# Side-chain changes in an antibody Fv directed at a Paenibacillus GCN5 N-acetyltransferase

The surface covered by this antibody Fv spans the N-terminal strand of the target, a neighboring helix, and a loop rich in proline and glutamate. The target is the N-acetyltransferase GCN5 from Paenibacillus. All structures and outcomes described here are computed predictions, unverified by experiment.

Target sequence: MRIKLMTPEEWPIYQSRIVAFAVRYGDRRLTAAALKRLRQLEPSALVPVPAEETPSSAIIVALQDGKLTGFAFAEGAGEKTCIVVTHPDSRGLGIASQLLLRLRSYFGRLSCRVASDNAASMAACFNAGMIAVGLSPGPTGKPTLRFETPDSIPAKS

Starting design: VH: QVQLVQSGAEVKKPGSSVKVSCKASGGSFIINPISWVRQAPGQGLEWMGGILLLFDDINYAQKFQGRVTITADESTSTAYMELSSLRSEDTAVYYCARGKRHQWYLHFWGQGTLVTVSS VL: DIVMTQSPDSLAVSLGERATINCKSSQSNPLGHLLYRFLAWYQQKPGQPPKLLIYWGDRRESGVPDRFSGSGSGTDFTLTISSLQAEDVAVYYCQQFLTRPLTFGQGTKVEIK

Structure prediction before any mutation:
């Protein structure tokens, strides 16, 4: 398994494929708003920034024998958007937690929101070394956990 | 404190291979890319390739494609550059240099390793 | 590959005077309009490894004196030493890090006049 960062040059080439993967395998867990942000992502948002600054967005992909087995997309170190999608046949192999680990290393911190009935995503966040720091109603009214990296600079509560 | 310490000078015959090591201390070995840059006597700087473990990113300049292999050992924080099929024009000082936080500009440099290729 | 061309190849400047080194890219890449941000400058003294002076086009590395500055727009970039000191005698290299392979200019030797 290889985990790669999407470059600004690659994004126009692979965007439609990533979006199709998200639509097909992200079904009930992925909001229309998250898909819209993924569709609207410009290559310029993936351009690296100086080390003193936090990158605005990242797309990372997991590949097995050249085939896409999962990807993650985060904006604002996950505050604005944080999604992970894995192929059903590759679930339970730690792909989601590895994607989250690489994203937290890339941003220096990471946050995401997970509905309390989504055991697989909660496990992935815990296995990526994240901690649950709060509970609030999500977009559907379900109790939703806020996960953060333990050394995160405090966010607005 | 970031330090890059390279293996010692080597004298090689044409047609052989050389493997230069670069031990990094300080900072994260995974998030900071390592580049290899060579400089022939009296000449300029030439980027050969580099590695960033965070995203399994290994890349080579086309001039060296097929002759250079760059690897890294995370457990020892050591990068390696192996150049095969050596010729006299490969006589140079070989530097490792480390970027900063997934960025490829060359923030810190090793002391250099002289490789002399002669019959 | 992006070709980086420096001018002049050598430069002789009196102590305390301004030294100016130019660097030009051969950019035809669709992202080439971003190249001015992805530029670094290095100083190399005889028998020493290169040392980073400027990164991200105009940001000075920690410990680099204020007399060093970087600027540029489009495909044209400049390193300026506002008041040349004796310890500034060296070869200077520009380098783009927008795309791989990373490429250097051929170097500019700065000497005391």

The prefixes H: and L: mark the binder's heavy and light chains, and residues without a prefix belong to the target. Numbering runs sequentially along each chain and follows no antibody convention.

## Round 1

The changes are L:tryptophan 56 to valine and L:leucine 98 to asparagine. Benchmarked against the starting design, the variant ranks lower for predicted binding.

In CDR-L2, L:Trp56 lies across Pro48, Val49 and Pro50 of the target loop, whereas valine reaches only Pro50. Flat aromatic rings pair well with prolines, so the lost coverage is a likely cause. Position L:98, in CDR-L3, makes no lasting contact before or after, although its effect cannot be separated here.

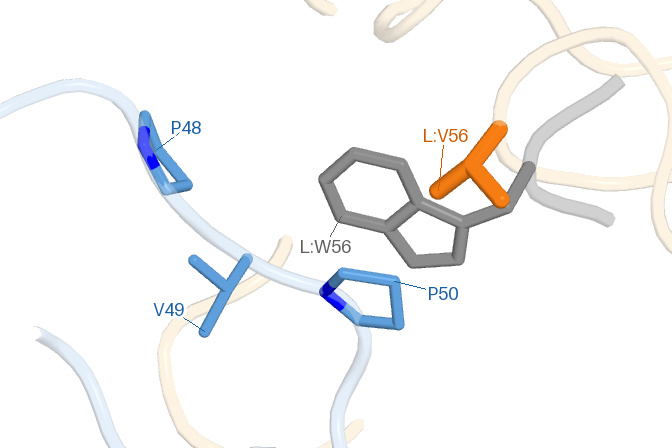
L:Tryptophan 56 to valine beside Pro48, Val49 and Pro50, with the old side chain gray, the new one orange and target residues blue. Throughout, dashed lines are the polar contacts of just the one model drawn; the description keeps to bonds found in a majority of the models.

## Round 2

The change is L:tyrosine 55 to leucine. It seems from the prediction that this variant binds far less strongly than the starting design.

L:Tyr55 is a framework residue that hydrogen-bonds to Glu52. Leucine is shorter and has no hydroxyl to offer the carboxylate, which may explain the loss. The variant cannot be placed reliably on the target, so its own contacts are unknown.

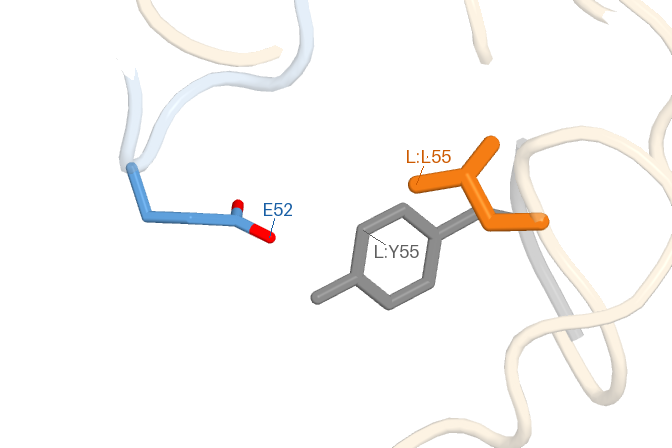
L:Tyrosine 55 to leucine, shown with Glu52.

## Round 3

Changing H:phenylalanine 55 to tyrosine is expected to make binding much weaker than in the starting design.

In CDR-H2, H:Phe55 nestles among Lys4, Leu5, Ile60, Arg102 and Tyr106, where the target's strands meet a helix. Tyrosine adds only a hydroxyl, but a snug, largely nonpolar site may offer that group neither room nor a hydrogen-bond partner. This remains an inference, because the variant has no dependable modelled orientation.

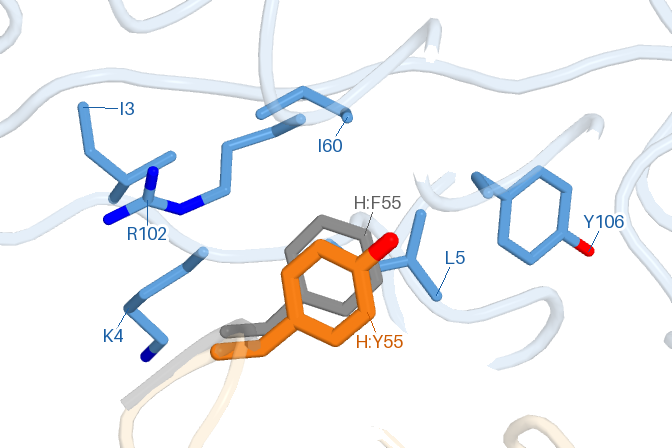
H:Phenylalanine 55 to tyrosine among Ile3, Lys4, Leu5, Ile60, Arg102 and Tyr106.

## Round 4

This round combines H:phenylalanine 55 to leucine with L:tyrosine 55 to lysine. The predicted effect on binding, relative to the starting design, is strongly unfavorable.

Leucine keeps the hydrophobic character of H:Phe55 but probably fills its site less completely. Lysine could in principle pair with Glu52, yet it lacks the rigid ring that positions the hydroxyl of L:Tyr55. No well-defined complex emerges, and the loss cannot be assigned to either change alone.

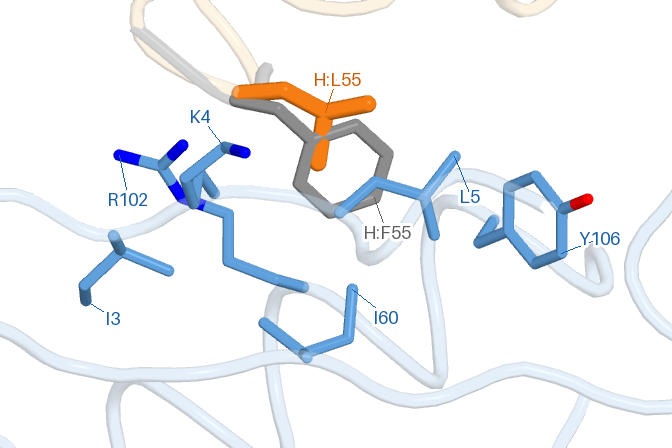
H:Phenylalanine 55 to leucine, surrounded by Ile3, Lys4, Leu5, Ile60, Arg102 and Tyr106.

## Round 5

Changing H:aspartate 56 to leucine greatly weakens predicted binding compared with the starting design.

H:Asp56, in CDR-H2, rests against Arg2 and hydrogen-bonds to it through its own backbone. Its side chain forms a hydrogen bond with the backbone of Ile3 and a salt bridge with Arg102. Leucine can make no polar side-chain interactions and may leave the strand's backbone without a partner, though the variant's placement is too uncertain to confirm this.

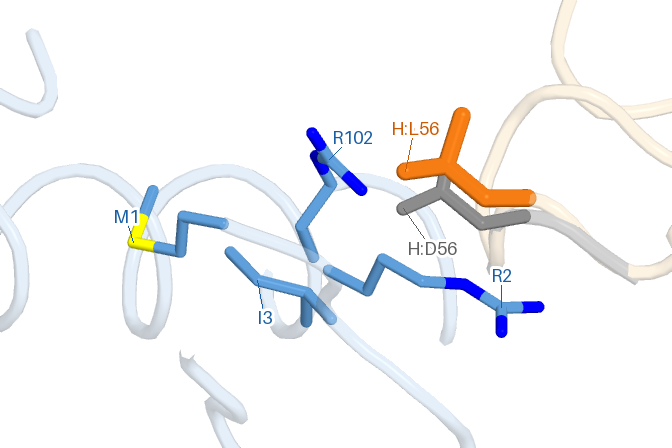
H:Aspartate 56 to leucine near Met1, Arg2, Ile3 and Arg102, with the variant laid onto the earlier design's pose.

## Round 6

The changes are L:leucine 31 to methionine and L:aspartate 58 to serine. Set against the starting design, the variant ranks higher for predicted binding.

In CDR-L1, L:Leu31 sits against Glu9, while the longer, more flexible methionine brushes Pro8, Glu9 and Val47. Position L:58, in CDR-L2, has no persistent contact in either form, although removing its negative charge might ease repulsion from the acidic target loop. Elsewhere, H:Arg101 gains a hydrogen bond to the backbone of Ala51. Neither change can be credited alone, and both are carried forward in the best design so far.

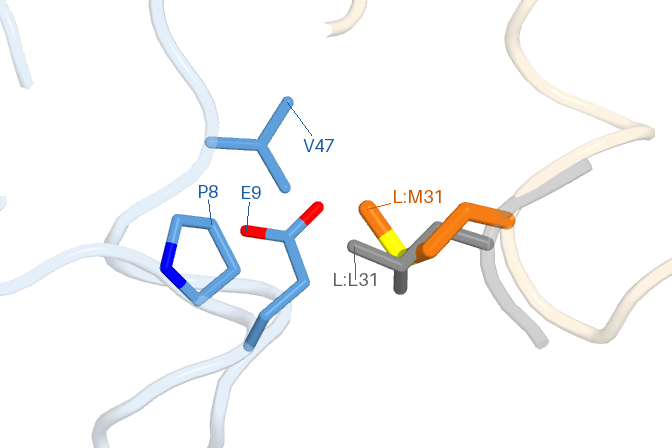
L:Leucine 31 to methionine beside Pro8, Glu9 and Val47.

## Round 7

The change is L:arginine 59 to tyrosine. As modelled, the variant appears to bind less strongly than the best design so far.

L:Arg59, in CDR-L2, leans on Pro50 and forms salt bridges with Glu52 and Glu53. Tyrosine keeps the proline contact, touches Glu52 and hydrogen-bonds to Glu53, but it is uncharged. Elsewhere, L:Arg37 gains a salt bridge to Glu53 and H:Phe55 reaches Ile3, while H:Lys100 loses its contact with Ala51 and H:Arg101 its hydrogen bond there. The gains apparently do not make up for removing a well-placed positive charge.

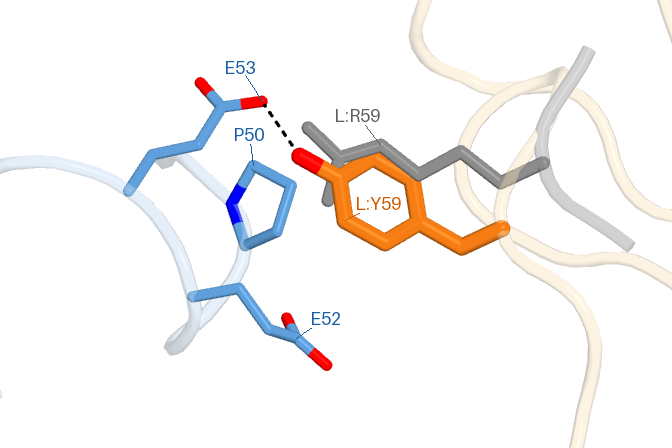
L:Arginine 59 to tyrosine beside Pro50, Glu52 and Glu53.

## Round 8

Changing H:leucine 52 to tyrosine is expected to make binding tighter than in the best design so far.

H:Leu52, in CDR-H2, has no sustained contact with the target. The larger tyrosine just reaches Tyr106, and nearby H:Leu54 gains contact with Ser105. So light a touch hardly explains the result by itself, and the ring may also help settle CDR-H2 against the helix. The change is carried forward with those from round 6.

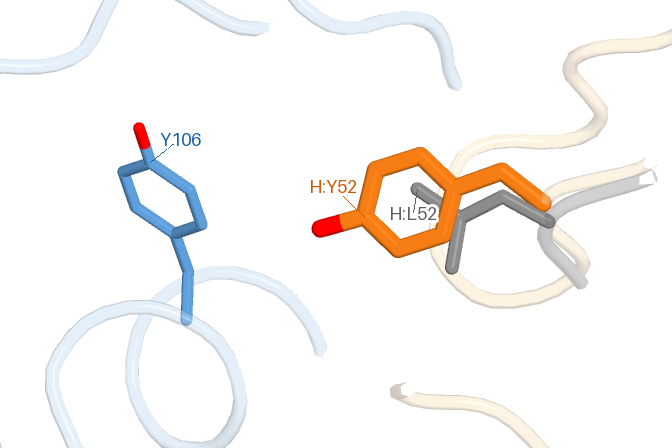
H:Leucine 52 to tyrosine, shown with Tyr106.

## Round 9

L:Arginine 59 to tyrosine is now tested in the design carrying H:Tyr52. Its computed effect on binding is unfavorable relative to the best design so far.

Here the tyrosine retains only the contact with Pro50, and nothing replaces the salt bridges to Glu52 and Glu53. A loss in this new background supports the inference that the acidic end of the loop prefers a positively charged partner.

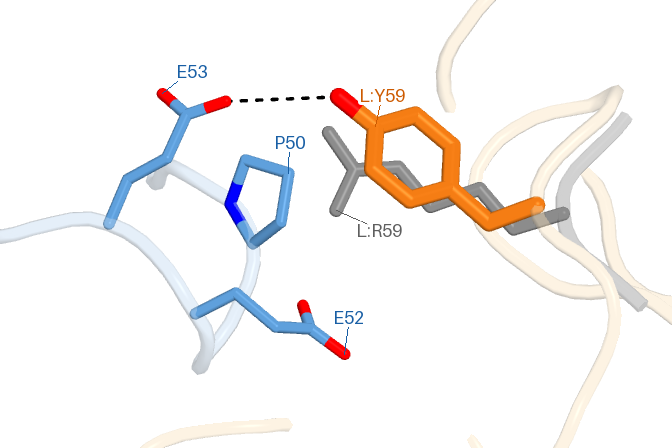
L:Arginine 59 to tyrosine, shown with Pro50, Glu52 and Glu53.

## Round 10

Changing L:leucine 98 to phenylalanine has essentially no effect on predicted binding compared with the best design so far.

Leucine at this CDR-L3 position does not consistently reach the target, and phenylalanine only grazes Glu9. A glancing contact between a nonpolar ring and an acidic residue probably contributes little. The leucine is retained.

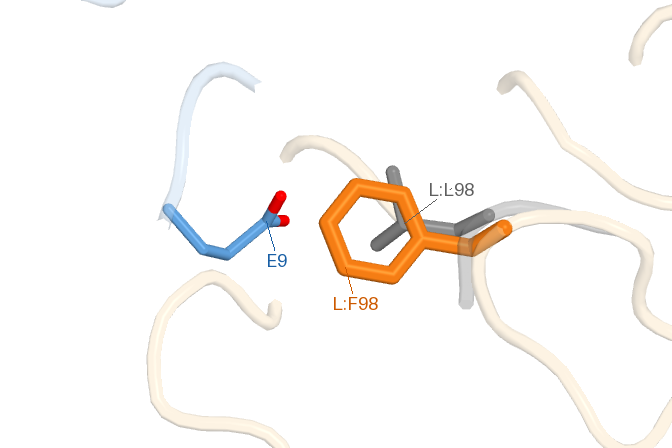
L:Leucine 98 to phenylalanine near Glu9.

## Round 11

The change is L:histidine 33 to tyrosine. Benchmarked against the best design so far, the variant ranks about equally for predicted binding.

Neither ring at this CDR-L1 position holds a contact with the target, which plausibly explains the indifference. A residue can lie within a CDR and still take no direct part in the interface. The histidine stays.

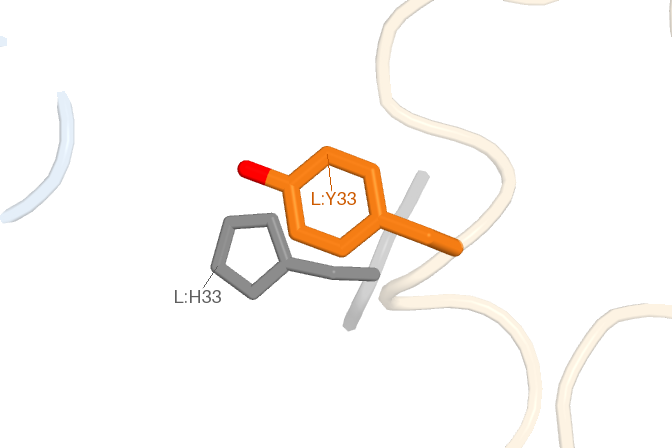
L:Histidine 33 to tyrosine, with no target residue close enough to be drawn.

## Round 12

This round pairs L:arginine 59 to tyrosine with L:leucine 98 to phenylalanine. The prediction suggests that the variant binds less strongly than the best design so far.

L:Tyr59 again keeps Pro50 while giving up the salt bridges, and L:Phe98 skims Glu9. Rounds 9 and 10 test these changes separately in the same background, so the loss most likely comes from removing the arginine, with no compensation from the phenylalanine.

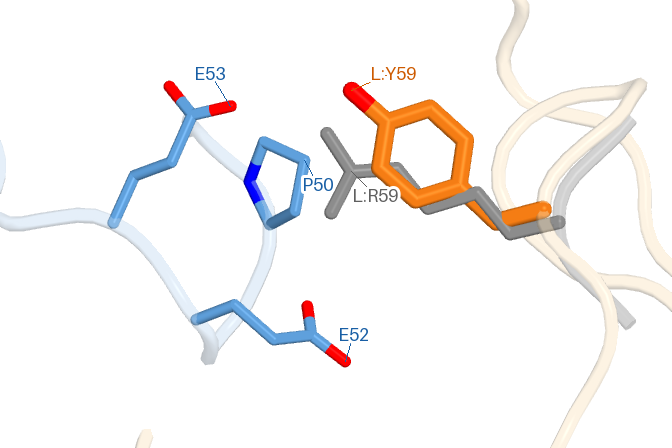
L:Arginine 59 to tyrosine next to Pro50, Glu52 and Glu53.

## Round 13

Changing H:histidine 102 to valine should make predicted binding far weaker than in the best design so far.

In that design, H:His102 of CDR-H3 lies against Tyr106 and hydrogen-bonds to its backbone. Histidine supplies both a flat ring and polar nitrogens, and the short, branched valine supplies neither. The variant has no trustworthy modelled arrangement on the target, so which feature matters more remains open.

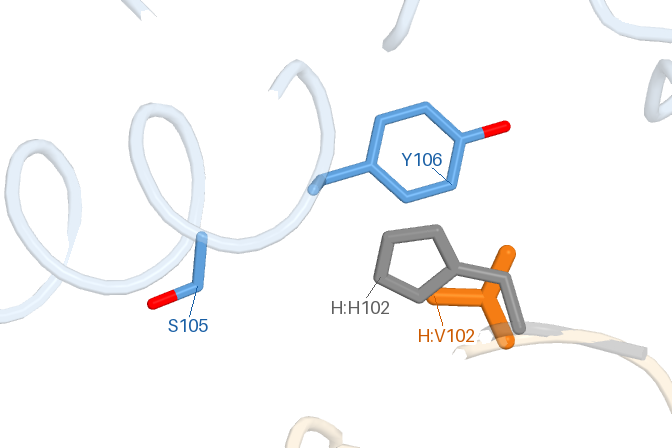
H:Histidine 102 to valine beside Ser105 and Tyr106.

## Round 14

The change is H:aspartate 56 to glutamine. Its computed effect on binding is roughly neutral relative to the best design so far.

Glutamine stays against Arg2 and preserves the hydrogen bond to the Ile3 backbone. It gives up the salt bridge with Arg102 and the backbone hydrogen bond to Arg2 at no evident cost. Taken with the leucine of round 5, this suggests that a polar group able to engage the strand matters more than a negative charge. Aspartate is retained.

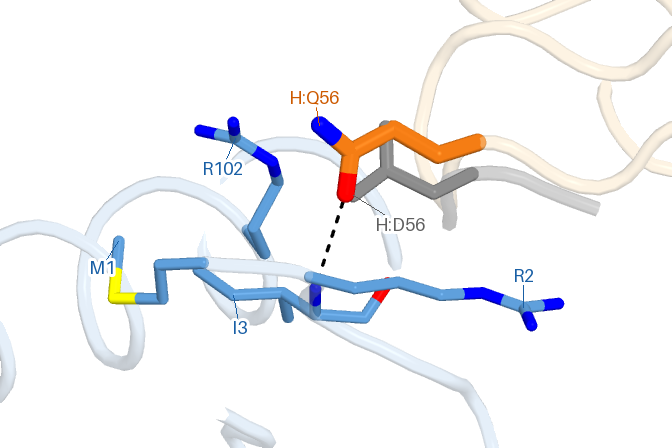
H:Aspartate 56 to glutamine near Met1, Arg2, Ile3 and Arg102.

## Round 15

Changing L:leucine 34 to methionine leaves predicted binding about level with the best design so far.

Both side chains rest on Val47 from CDR-L1. They are similar in size and both hydrophobic, so this contact seems to tolerate either a branched or a straight chain. The change is not carried forward.

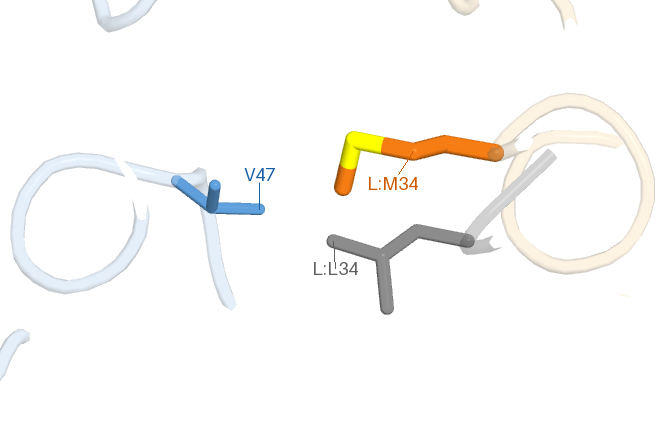
L:Leucine 34 to methionine, shown with Val47.

## Round 16

The change is L:phenylalanine 38 to tryptophan. Compared with the best design so far, the variant ranks lower for predicted binding.

Either ring at this CDR-L1 position covers Val47 and Pro48, and in the variant L:Met31 also settles against Pro8. The contacts therefore do not explain the loss. The bulkier indole may fit less comfortably among its neighbors.

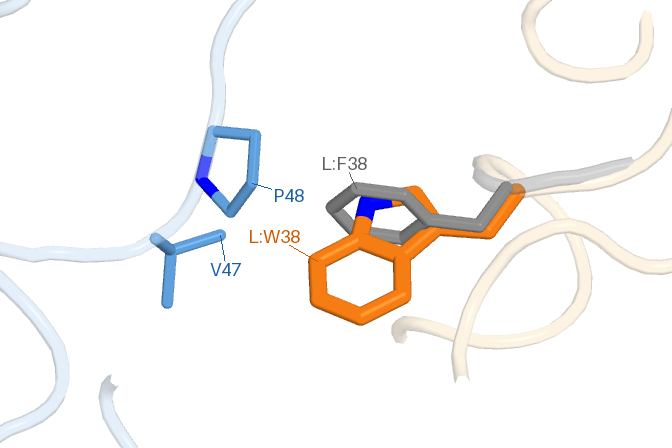
L:Phenylalanine 38 to tryptophan beside Val47 and Pro48.

## Round 17

The changes are H:isoleucine 30 to leucine and L:arginine 59 to tyrosine. The modelled variant seems to bind less strongly than the best design so far.

Position H:30, in CDR-H1, has no stable contact with either side chain. L:Tyr59 loses the arginine's salt bridges and makes only marginal contact with Pro50 and Glu53. The heavy-chain change is not tested alone, but the result matches every other variant carrying this tyrosine.

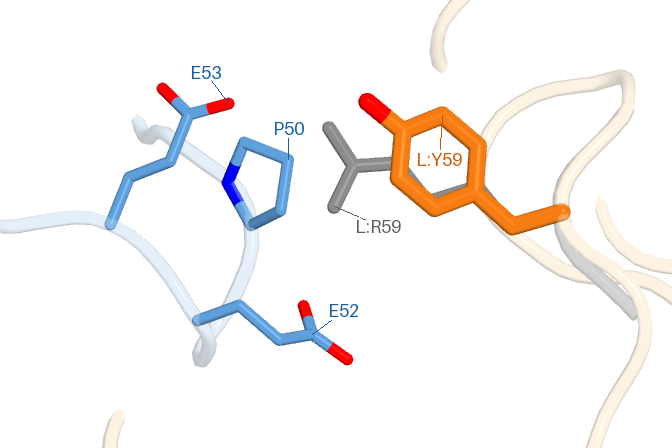
L:Arginine 59 to tyrosine near Pro50, Glu52 and Glu53.

## The resulting design

The best design overall is that of round 8, which combines L:leucine 31 to methionine, L:aspartate 58 to serine and H:leucine 52 to tyrosine. It ranks far above the starting design for predicted binding. In its confidently modelled interface, L:Met31 lies against Ser44 and Val47, and H:Leu54 spans Arg102, Ser105 and Tyr106.

Final design: VH: QVQLVQSGAEVKKPGSSVKVSCKASGGSFIINPISWVRQAPGQGLEWMGGIYLLFDDINYAQKFQGRVTITADESTSTAYMELSSLRSEDTAVYYCARGKRHQWYLHFWGQGTLVTVSS VL: DIVMTQSPDSLAVSLGERATINCKSSQSNPMGHLLYRFLAWYQQKPGQPPKLLIYWGSRRESGVPDRFSGSGSGTDFTLTISSLQAEDVAVYYCQQFLTRPLTFGQGTKVEIK

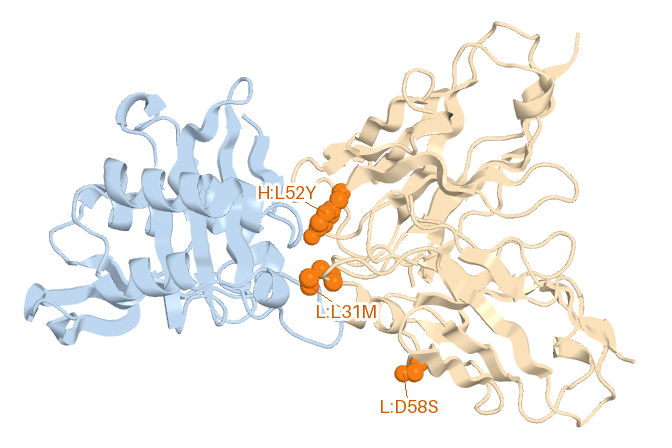
The whole final complex, with the target pale blue, the binder pale orange and the side chains that differ from the start as orange spheres.

## What this target wants from a binder

Where the strands meet the helix, the predictions favor phenylalanine at H:55, a hydrogen-bonding side chain such as aspartate or glutamine at H:56, and histidine at H:102 against Tyr106. Along the target loop, they favor leucine or methionine at L:34, phenylalanine at L:38 and probably tryptophan at L:56, which together cover the nonpolar stretch from Val47 to Pro50. The glutamates that follow are best matched by tyrosine at L:55 and arginine at L:59.

The predicted gains come from the margins of this interface, through tyrosine at H:52 and the pairing of methionine at L:31 with serine at L:58. The predictions argue against aliphatic replacements for the hydrogen-bonding residues at H:56, H:102 and L:55, and against trading L:Arg59 for tyrosine. They also disfavor enlarging the phenylalanines at H:55 and L:38, even to closely related aromatic residues.